# Designing a minibinder against FliJ

FliJ is a bacterial protein that helps export the building blocks of the flagellum.

Target sequence: MKRFVWRLQRVLDIKTKEEQRKKKELLELTEKLAQARRELLIQNKILQDIISDIASKKPQKRLGEQEFFLKYSTASNEKIKKLKNKINQLELLQREKITEVLKVKRFKEGLEKLRAEAKRQFITEQEKLEQKELDETATISFAREILKPIGS

The site is mostly helical and combines two stretches of FliJ, one from Arg7 to Lys15 and the other from Lys103 to Lys128. The binder has 93 residues and meets the site with its first and third helices.

Starting binder: GDDDDDDEDDEKKEIIEEIEDFAEEALYLLDKKKAAKKSGSDSKKLKKIKKALEKLIEKLEKLKKKVKKSPSMSSDDKENLIVAIEGLIDLAQ

Folding the sequences together gives this model.
Amino acid sequence: MKRFVWRLQRVLDIKTKEEQRKKKELLELTEKLAQARRELLIQNKILQDIISDIASKKPQKRLGEQEFFLKYSTASNEKIKKLKNKINQLELLQREKITEVLKVKRFKEGLEKLRAEAKRQFITEQEKLEQKELDETATISFAREILKPIGS
Amino acid sequence: GDDDDDDEDDEKKEIIEEIEDFAEEALYLLDKKKAAKKSGSDSKKLKKIKKALEKLIEKLEKLKKKVKKSPSMSSDDKENLIVAIEGLIDLAQ
């Protein structure tokens, strides 16, 4: 019995490796995005804690603490703004990478459907060849029977 | 033998065979390109391989149009074949 060998198998194998590479790139972007989001959360919490600490103190005038808060809040706001921009950029790259992964996955699924069709056609052709061989064997046996000498 | 069903299967089988032939040609050219880059071959050989890949893409685009225009194939068969052809175009680029 002849073994099914699919001519597009190497194309599927190449695209499977491409999918794995793109999934790794997506994971890396997702990790960078998670890190940036965590840093943004940390910066917002630090600022909130400073505001709460100042608000909990007695209403005595503490010029040094107010000056420190103003300097820190300016620097913190700049860092928060940069983090938000970085997050936006990473989100766009992540969406693009997701689209790329899905495109390769759809191609692989289409190839797998073609493989299933090719396998069905292979099985049908093998059954047709086996029937043809059986018919030829019957014809040869019939011809040998007709051509036998009488009394053999 | 039902001739109507045989006609649809024959067209689909022919298109699949063309896809397989083009895919093998694409892999051959990509293997030659990889070997040429590894051995440090001159840009003239790489240009010839690139031109061959571009001609293959043109053939794949023509095959895609043939599938889209087919009156006998089901929408599912057309979609599967078009996705495969588009993937081969991407592979050859």

All structures and binding effects described here are computed, and none has been tested experimentally. Each round compares one binder mutation with the reference, the best design so far, and a mutation is carried forward only if it improves on that design.

## Round 1: D90Y

Binder Asp90, in helix 3, only grazes target Lys103. What happens when tyrosine replaces it?

Prediction: The mutation is predicted to be severely damaging, and the reference stands. No reliable bound arrangement emerges. Losing a negative charge near lysine may matter, as may the bulky ring, but so faint an original contact does not explain the size of the effect.

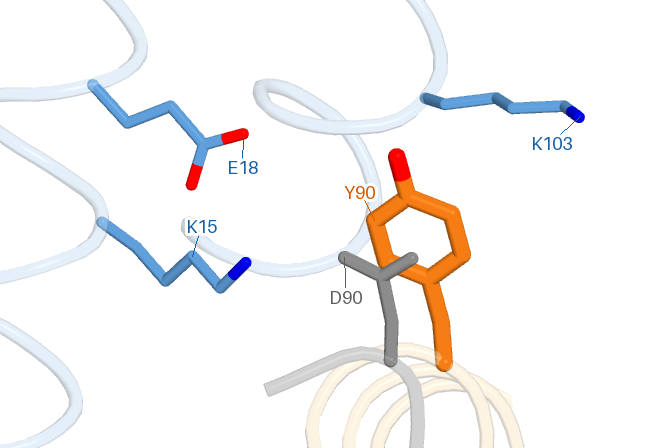
D90Y near target Lys15, Glu18 and Lys103, with the old side chain in gray, the new one in orange and target residues in blue. Here and below, any dashes link polar atoms that lie close in one sampled model; the text follows the consensus of the predictions, so the two can differ.

## Round 2: E20R

In helix 1, binder Glu20 rests against target Arg7 and Leu8 and forms a salt bridge with Arg7. How does arginine fare in its place?

Prediction: It is far inferior by the score and is dropped. The model cannot place the binder with confidence, probably because the new positive charge repels Arg7.

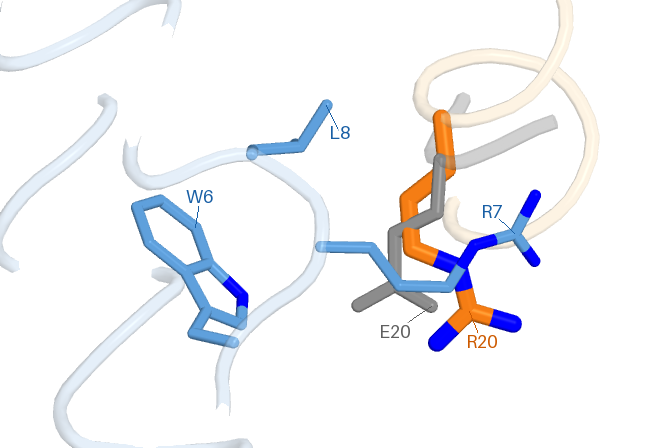
E20R beside target Trp6, Arg7 and Leu8.

## Round 3: A23L

Binder Ala23, in helix 1, lightly brushes target Leu8 and Val11. What does the larger leucine do here?

Prediction: A23L is predicted to weaken binding, so alanine stays. The variant's position on the target is uncertain. Leucine suits these hydrophobic neighbors chemically, but there may be room for little more than a methyl group.

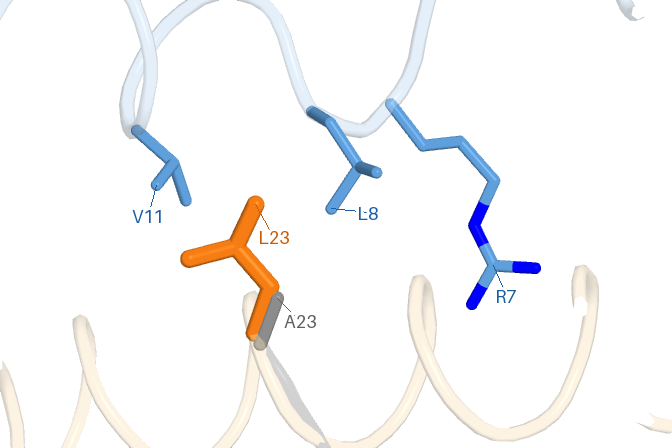
A23L laid onto the earlier design's pose, with target Arg7, Leu8 and Val11.

## Round 4: N80D

Binder Asn80 lies against target Lys113 from helix 3. What follows from exchanging its amide for the carboxylate of aspartate?

Prediction: The exchange is predicted to be harmful and is not kept. No dependable pose is found, and the original contact offers no clear explanation. An acid beside a lysine looks attractive, but proximity alone does not guarantee a useful salt bridge.

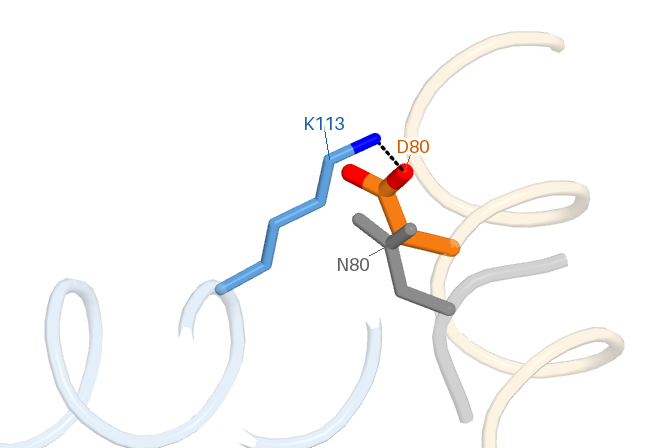
N80D next to target Lys113.

## Round 5: V83A

Binder Val83, also in helix 3, presses against target Arg106. What is the effect of shortening it to alanine?

Prediction: The variant is inferior by the score, so valine remains. Its bound geometry is unresolved. Arginine has a hydrocarbon stem below its charged tip, and valine plausibly covers that stem better than alanine can.

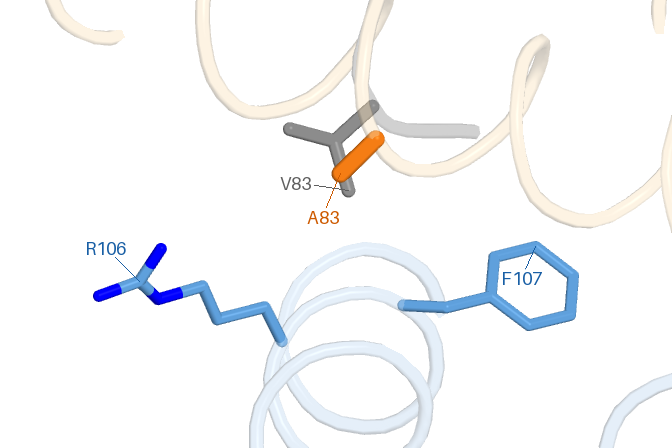
V83A with target Arg106 and Phe107.

## Round 6: E24Q

Binder Glu24, in helix 1, makes a salt bridge with target Arg7. How does glutamine, similar in shape but neutral, compare?

Prediction: Glutamine is predicted to weaken binding and is set aside. The model settles on no convincing complex. Since side-chain size hardly changes, the missing negative charge is the likely cause.

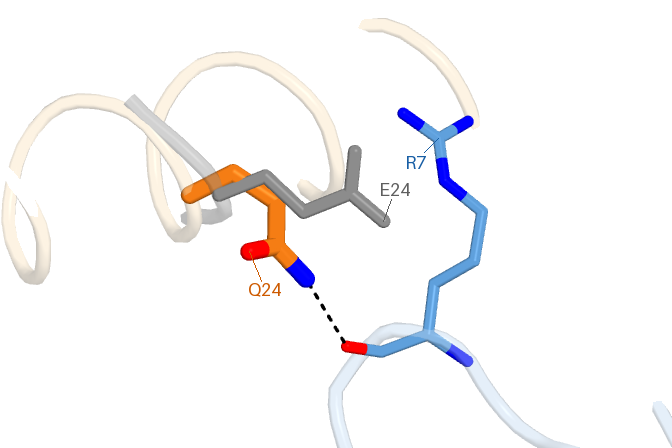
E24Q beside target Arg7.

## Round 7: E20K

Binder Glu20 still contacts target Leu8 and pairs with Arg7. What happens with lysine at this position?

Prediction: E20K is predicted to be very harmful, leaving the reference unchanged. As with arginine, no trustworthy pose results. Both substitutions bring a long, positive side chain close to Arg7, which suggests repulsion as a shared cause.

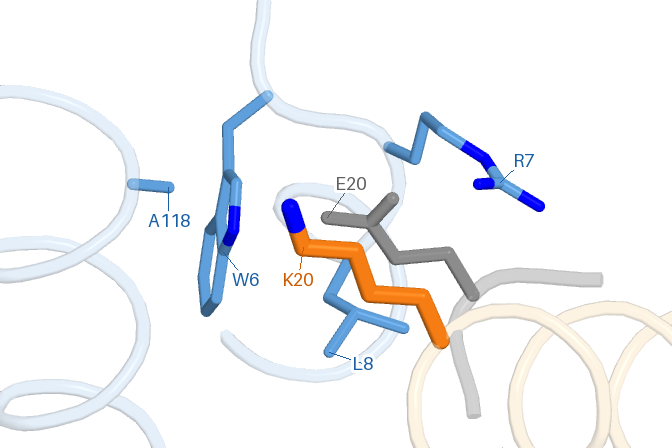
E20K with target Trp6, Arg7, Leu8 and Ala118.

## Round 8: D31Q

Further along helix 1, binder Asp31 forms a salt bridge with target Arg10. What does a change to glutamine bring?

Prediction: Binding is predicted to weaken sharply, and aspartate is retained. The variant cannot be positioned reliably. Glutamine can hydrogen-bond to arginine but cannot balance its charge, so this ion pair may be an important anchor, although the added length could also contribute.

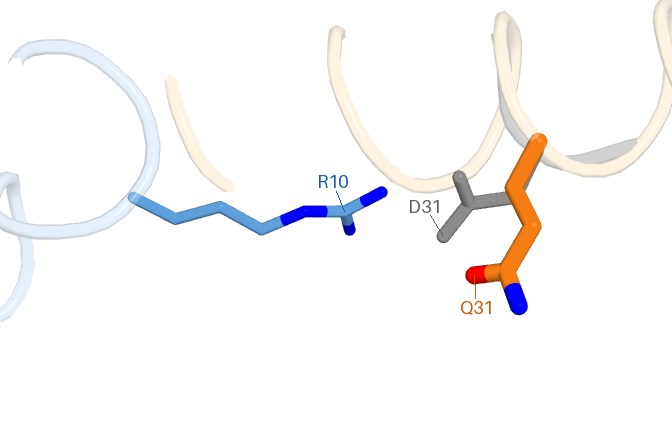
D31Q laid onto the earlier design's pose, next to target Arg10.

## Round 9: E24K

Binder Glu24 offers its negative charge to target Arg7. How does the design respond when lysine takes its place?

Prediction: This variant is far inferior by the score and is discarded. Its placement on FliJ remains uncertain. Reversing the charge costs more than neutralizing it with glutamine, a pattern consistent with lost attraction plus added repulsion.

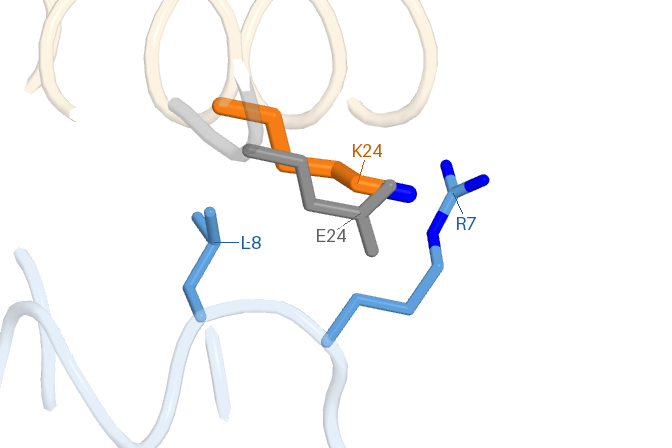
E24K near target Arg7 and Leu8.

## Round 10: E20N

Binder Glu20 touches target Leu8 and is salt-bridged to Arg7. What about asparagine, which is shorter and uncharged?

Prediction: E20N is predicted to be advantageous and joins the reference. Asn20 lies against Arg7, giving up the salt bridge and the Leu8 contact, while binder Glu17 gains a bridge to Arg7. Position 20 therefore seems not to need an acid. A compact, neutral residue may let Arg7 settle among the neighboring acids without the repulsion expected from lysine or arginine.

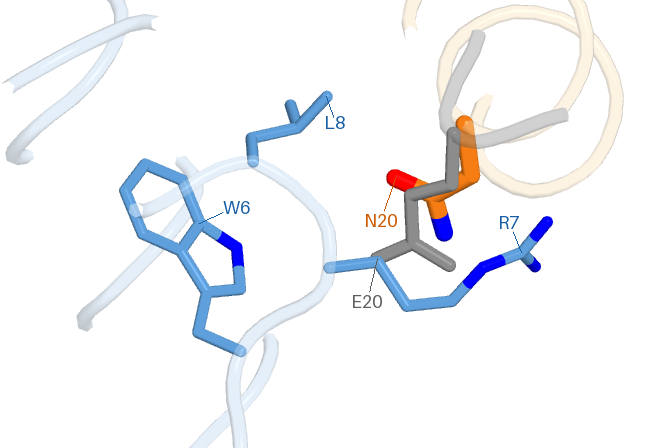
E20N beside target Trp6, Arg7 and Leu8.

## Round 11: K12R

Binder Lys12, in helix 1, forms a salt bridge with target Glu117. Does it matter if arginine supplies the positive charge?

Prediction: Arginine is superior by the score, so the reference now carries E20N+K12R. Arg12 bridges to the same Glu117, and the contacts alone do not account for the gain. Its flat guanidinium group may offer better hydrogen-bonding geometry to the carboxylate.

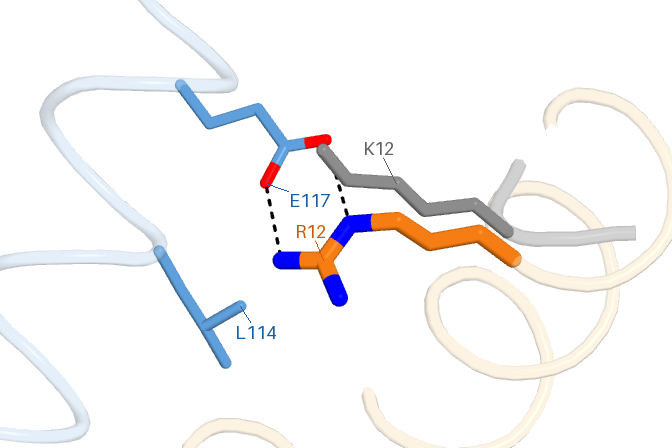
K12R with target Leu114 and Glu117.

## Round 12: A84L

Binder Ala84, in helix 3, makes only marginal contact with target Leu114. What results from enlarging it to leucine?

Prediction: A84L is predicted to strengthen binding, making E20N+K12R+A84L the reference. Leu84 nestles against target Phe107, Gly110 and Leu111. Binder Leu88 shifts its contact from target Val11 to Phe107, and binder Glu24 adds packing against target Arg7. Because glycine has no side chain, Gly110 probably leaves a hollow between hydrophobic neighbors that leucine can fill.

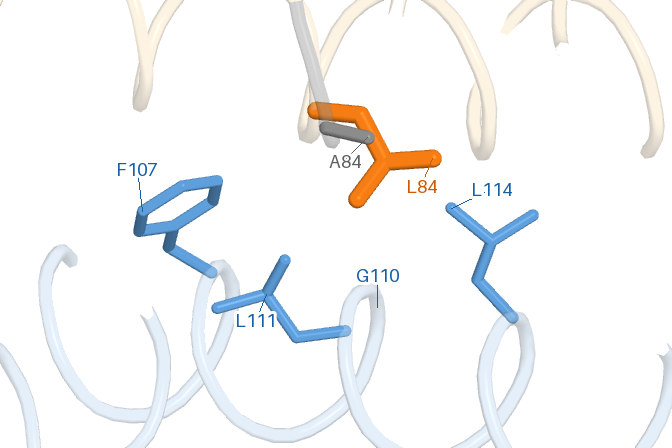
A84L among target Phe107, Gly110, Leu111 and Leu114.

## Round 13: K32Q

Binder Lys32, in helix 1, has no persistent contact with FliJ. What does replacing it with glutamine do?

Prediction: The mutation is predicted to be harmless but offers no clear gain, so it is not adopted. Gln32 has no lasting partner on the target either, which probably explains why the lost charge matters so little.

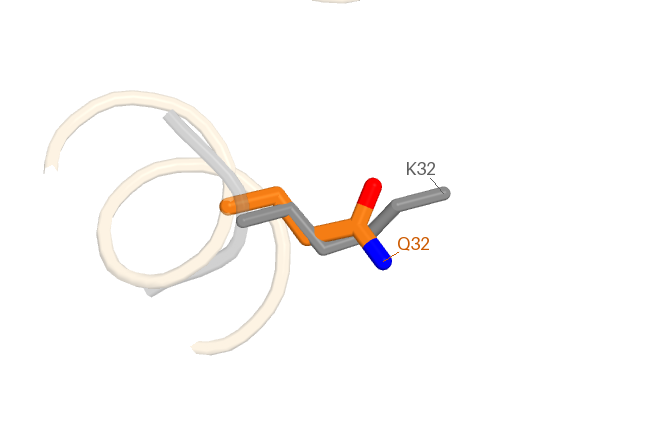
K32Q, with no target residue close enough to be drawn.

## Round 14: L84M

Binder Leu84 sits against target Phe107, Gly110 and Leu111. How does the longer, unbranched methionine perform?

Prediction: Methionine is inferior by the score, and leucine stays. Met84 keeps those partners and also reaches target Leu114, but binder Leu91 loses its contact with target Lys15. The flexible chain may fit less snugly or nudge helix 3 out of place.

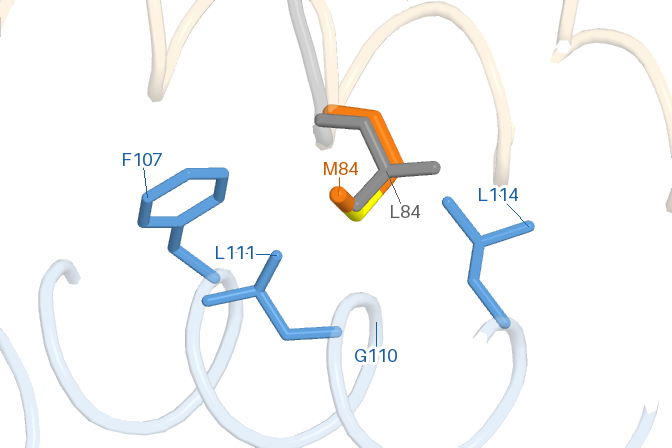
L84M with target Phe107, Gly110, Leu111 and Leu114.

## Round 15: L27F

In helix 1, binder Leu27 lies across target Arg10 and Val11. What is the effect of phenylalanine here?

Prediction: L27F is predicted to be damaging and is not carried forward. Phe27 keeps both partners and adds target Ile14. Elsewhere, binder Ile19, Val83 and Leu84 gain contacts with target Leu8, Phe107 and Leu114, respectively, while binder Ala23, Glu24 and Leu88 lose their packing against target Leu8, Arg7 and Phe107. The ring seems to reseat both helices, offsetting any local benefit.

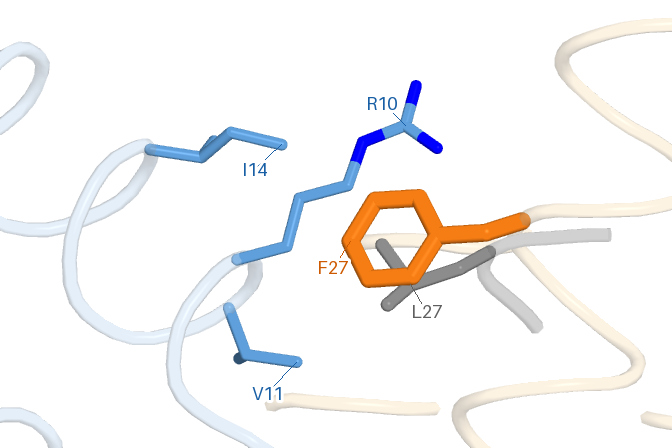
L27F beside target Arg10, Val11 and Ile14.

## Round 16: D21S

Binder Asp21, in helix 1, forms a salt bridge with target Arg7. What happens when it becomes serine?

Prediction: Serine is predicted to be tolerated, with about the same result as the reference, which keeps Asp21. Ser21 only skims Arg7. The lost bridge may be dispensable because binder Glu17 and Glu24 can still pair with that arginine.

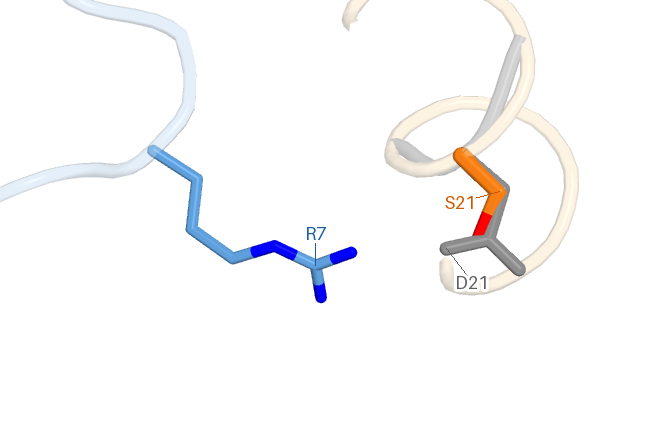
D21S next to target Arg7.

## Round 17: L84F

Binder Leu84 occupies the patch formed by target Phe107, Gly110 and Leu111. How does phenylalanine fare there?

Prediction: L84F is predicted to be strongly damaging, so leucine is retained. No credible bound pose is obtained. The rigid ring is probably too bulky for a space that leucine fills better than either alanine or methionine.

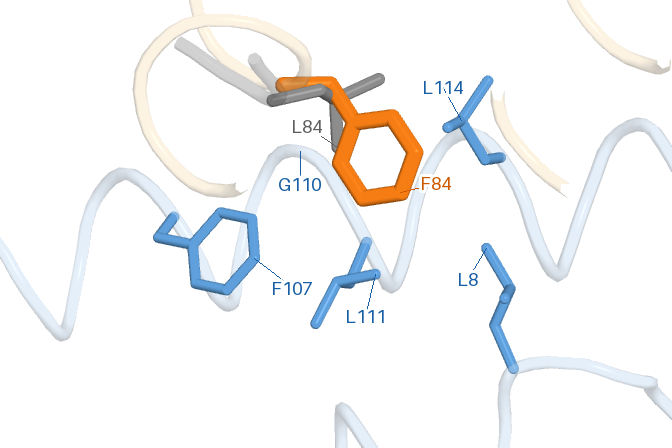
L84F with target Leu8, Phe107, Gly110, Leu111 and Leu114.

## The best design

The best design carries K12R+E20N+A84L. It is far superior to the starting binder by the score, and its interface is modeled with confidence.

Final sequence: GDDDDDDEDDERKEIIEEINDFAEEALYLLDKKKAAKKSGSDSKKLKKIKKALEKLIEKLEKLKKKVKKSPSMSSDDKENLIVLIEGLIDLAQ

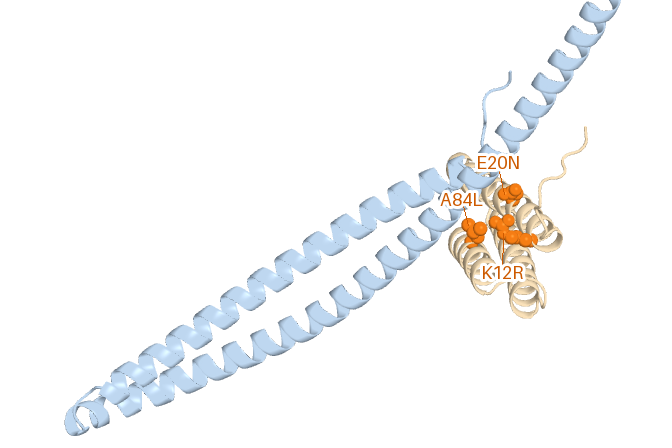
The whole final complex, with the target in pale blue, the binder in pale orange and side chains that differ from the start as orange spheres.

## What FliJ wants from a binder

The predictions favor acids facing the target's arginines, especially binder Glu24 at Arg7 and Asp31 at Arg10. Binder Glu17 and Asp21 also pair with Arg7, though Asp21 appears replaceable, and position 20 does best with neutral asparagine. Opposite target Glu117, arginine is preferred to lysine at binder position 12. In the final model, binder Glu79 and Asp90 form further salt bridges with target Arg106 and Lys103.

For packing, the predictions favor hydrophobic side chains of carefully matched size. Binder Leu84 suits the patch around target Gly110, Leu27 covers target Arg10 and Val11, Val83 meets target Arg106, and small Ala23 fits against target Leu8. Binder Ile16, Leu88 and Leu91, which were not varied, extend the modeled interface to target Leu114, Phe107, Val11 and Lys15.

The predictions argue against positive charge at binder positions 20 and 24, glutamine at 24 or 31, aspartate at 80, and trimming Val83 to alanine. They also disfavor leucine at 23, methionine at 84, and the aromatic rings tried at 27, 84 and 90. Reaching an extra target residue is not enough: the favored side chain is one that fits while keeping both binder helices well seated.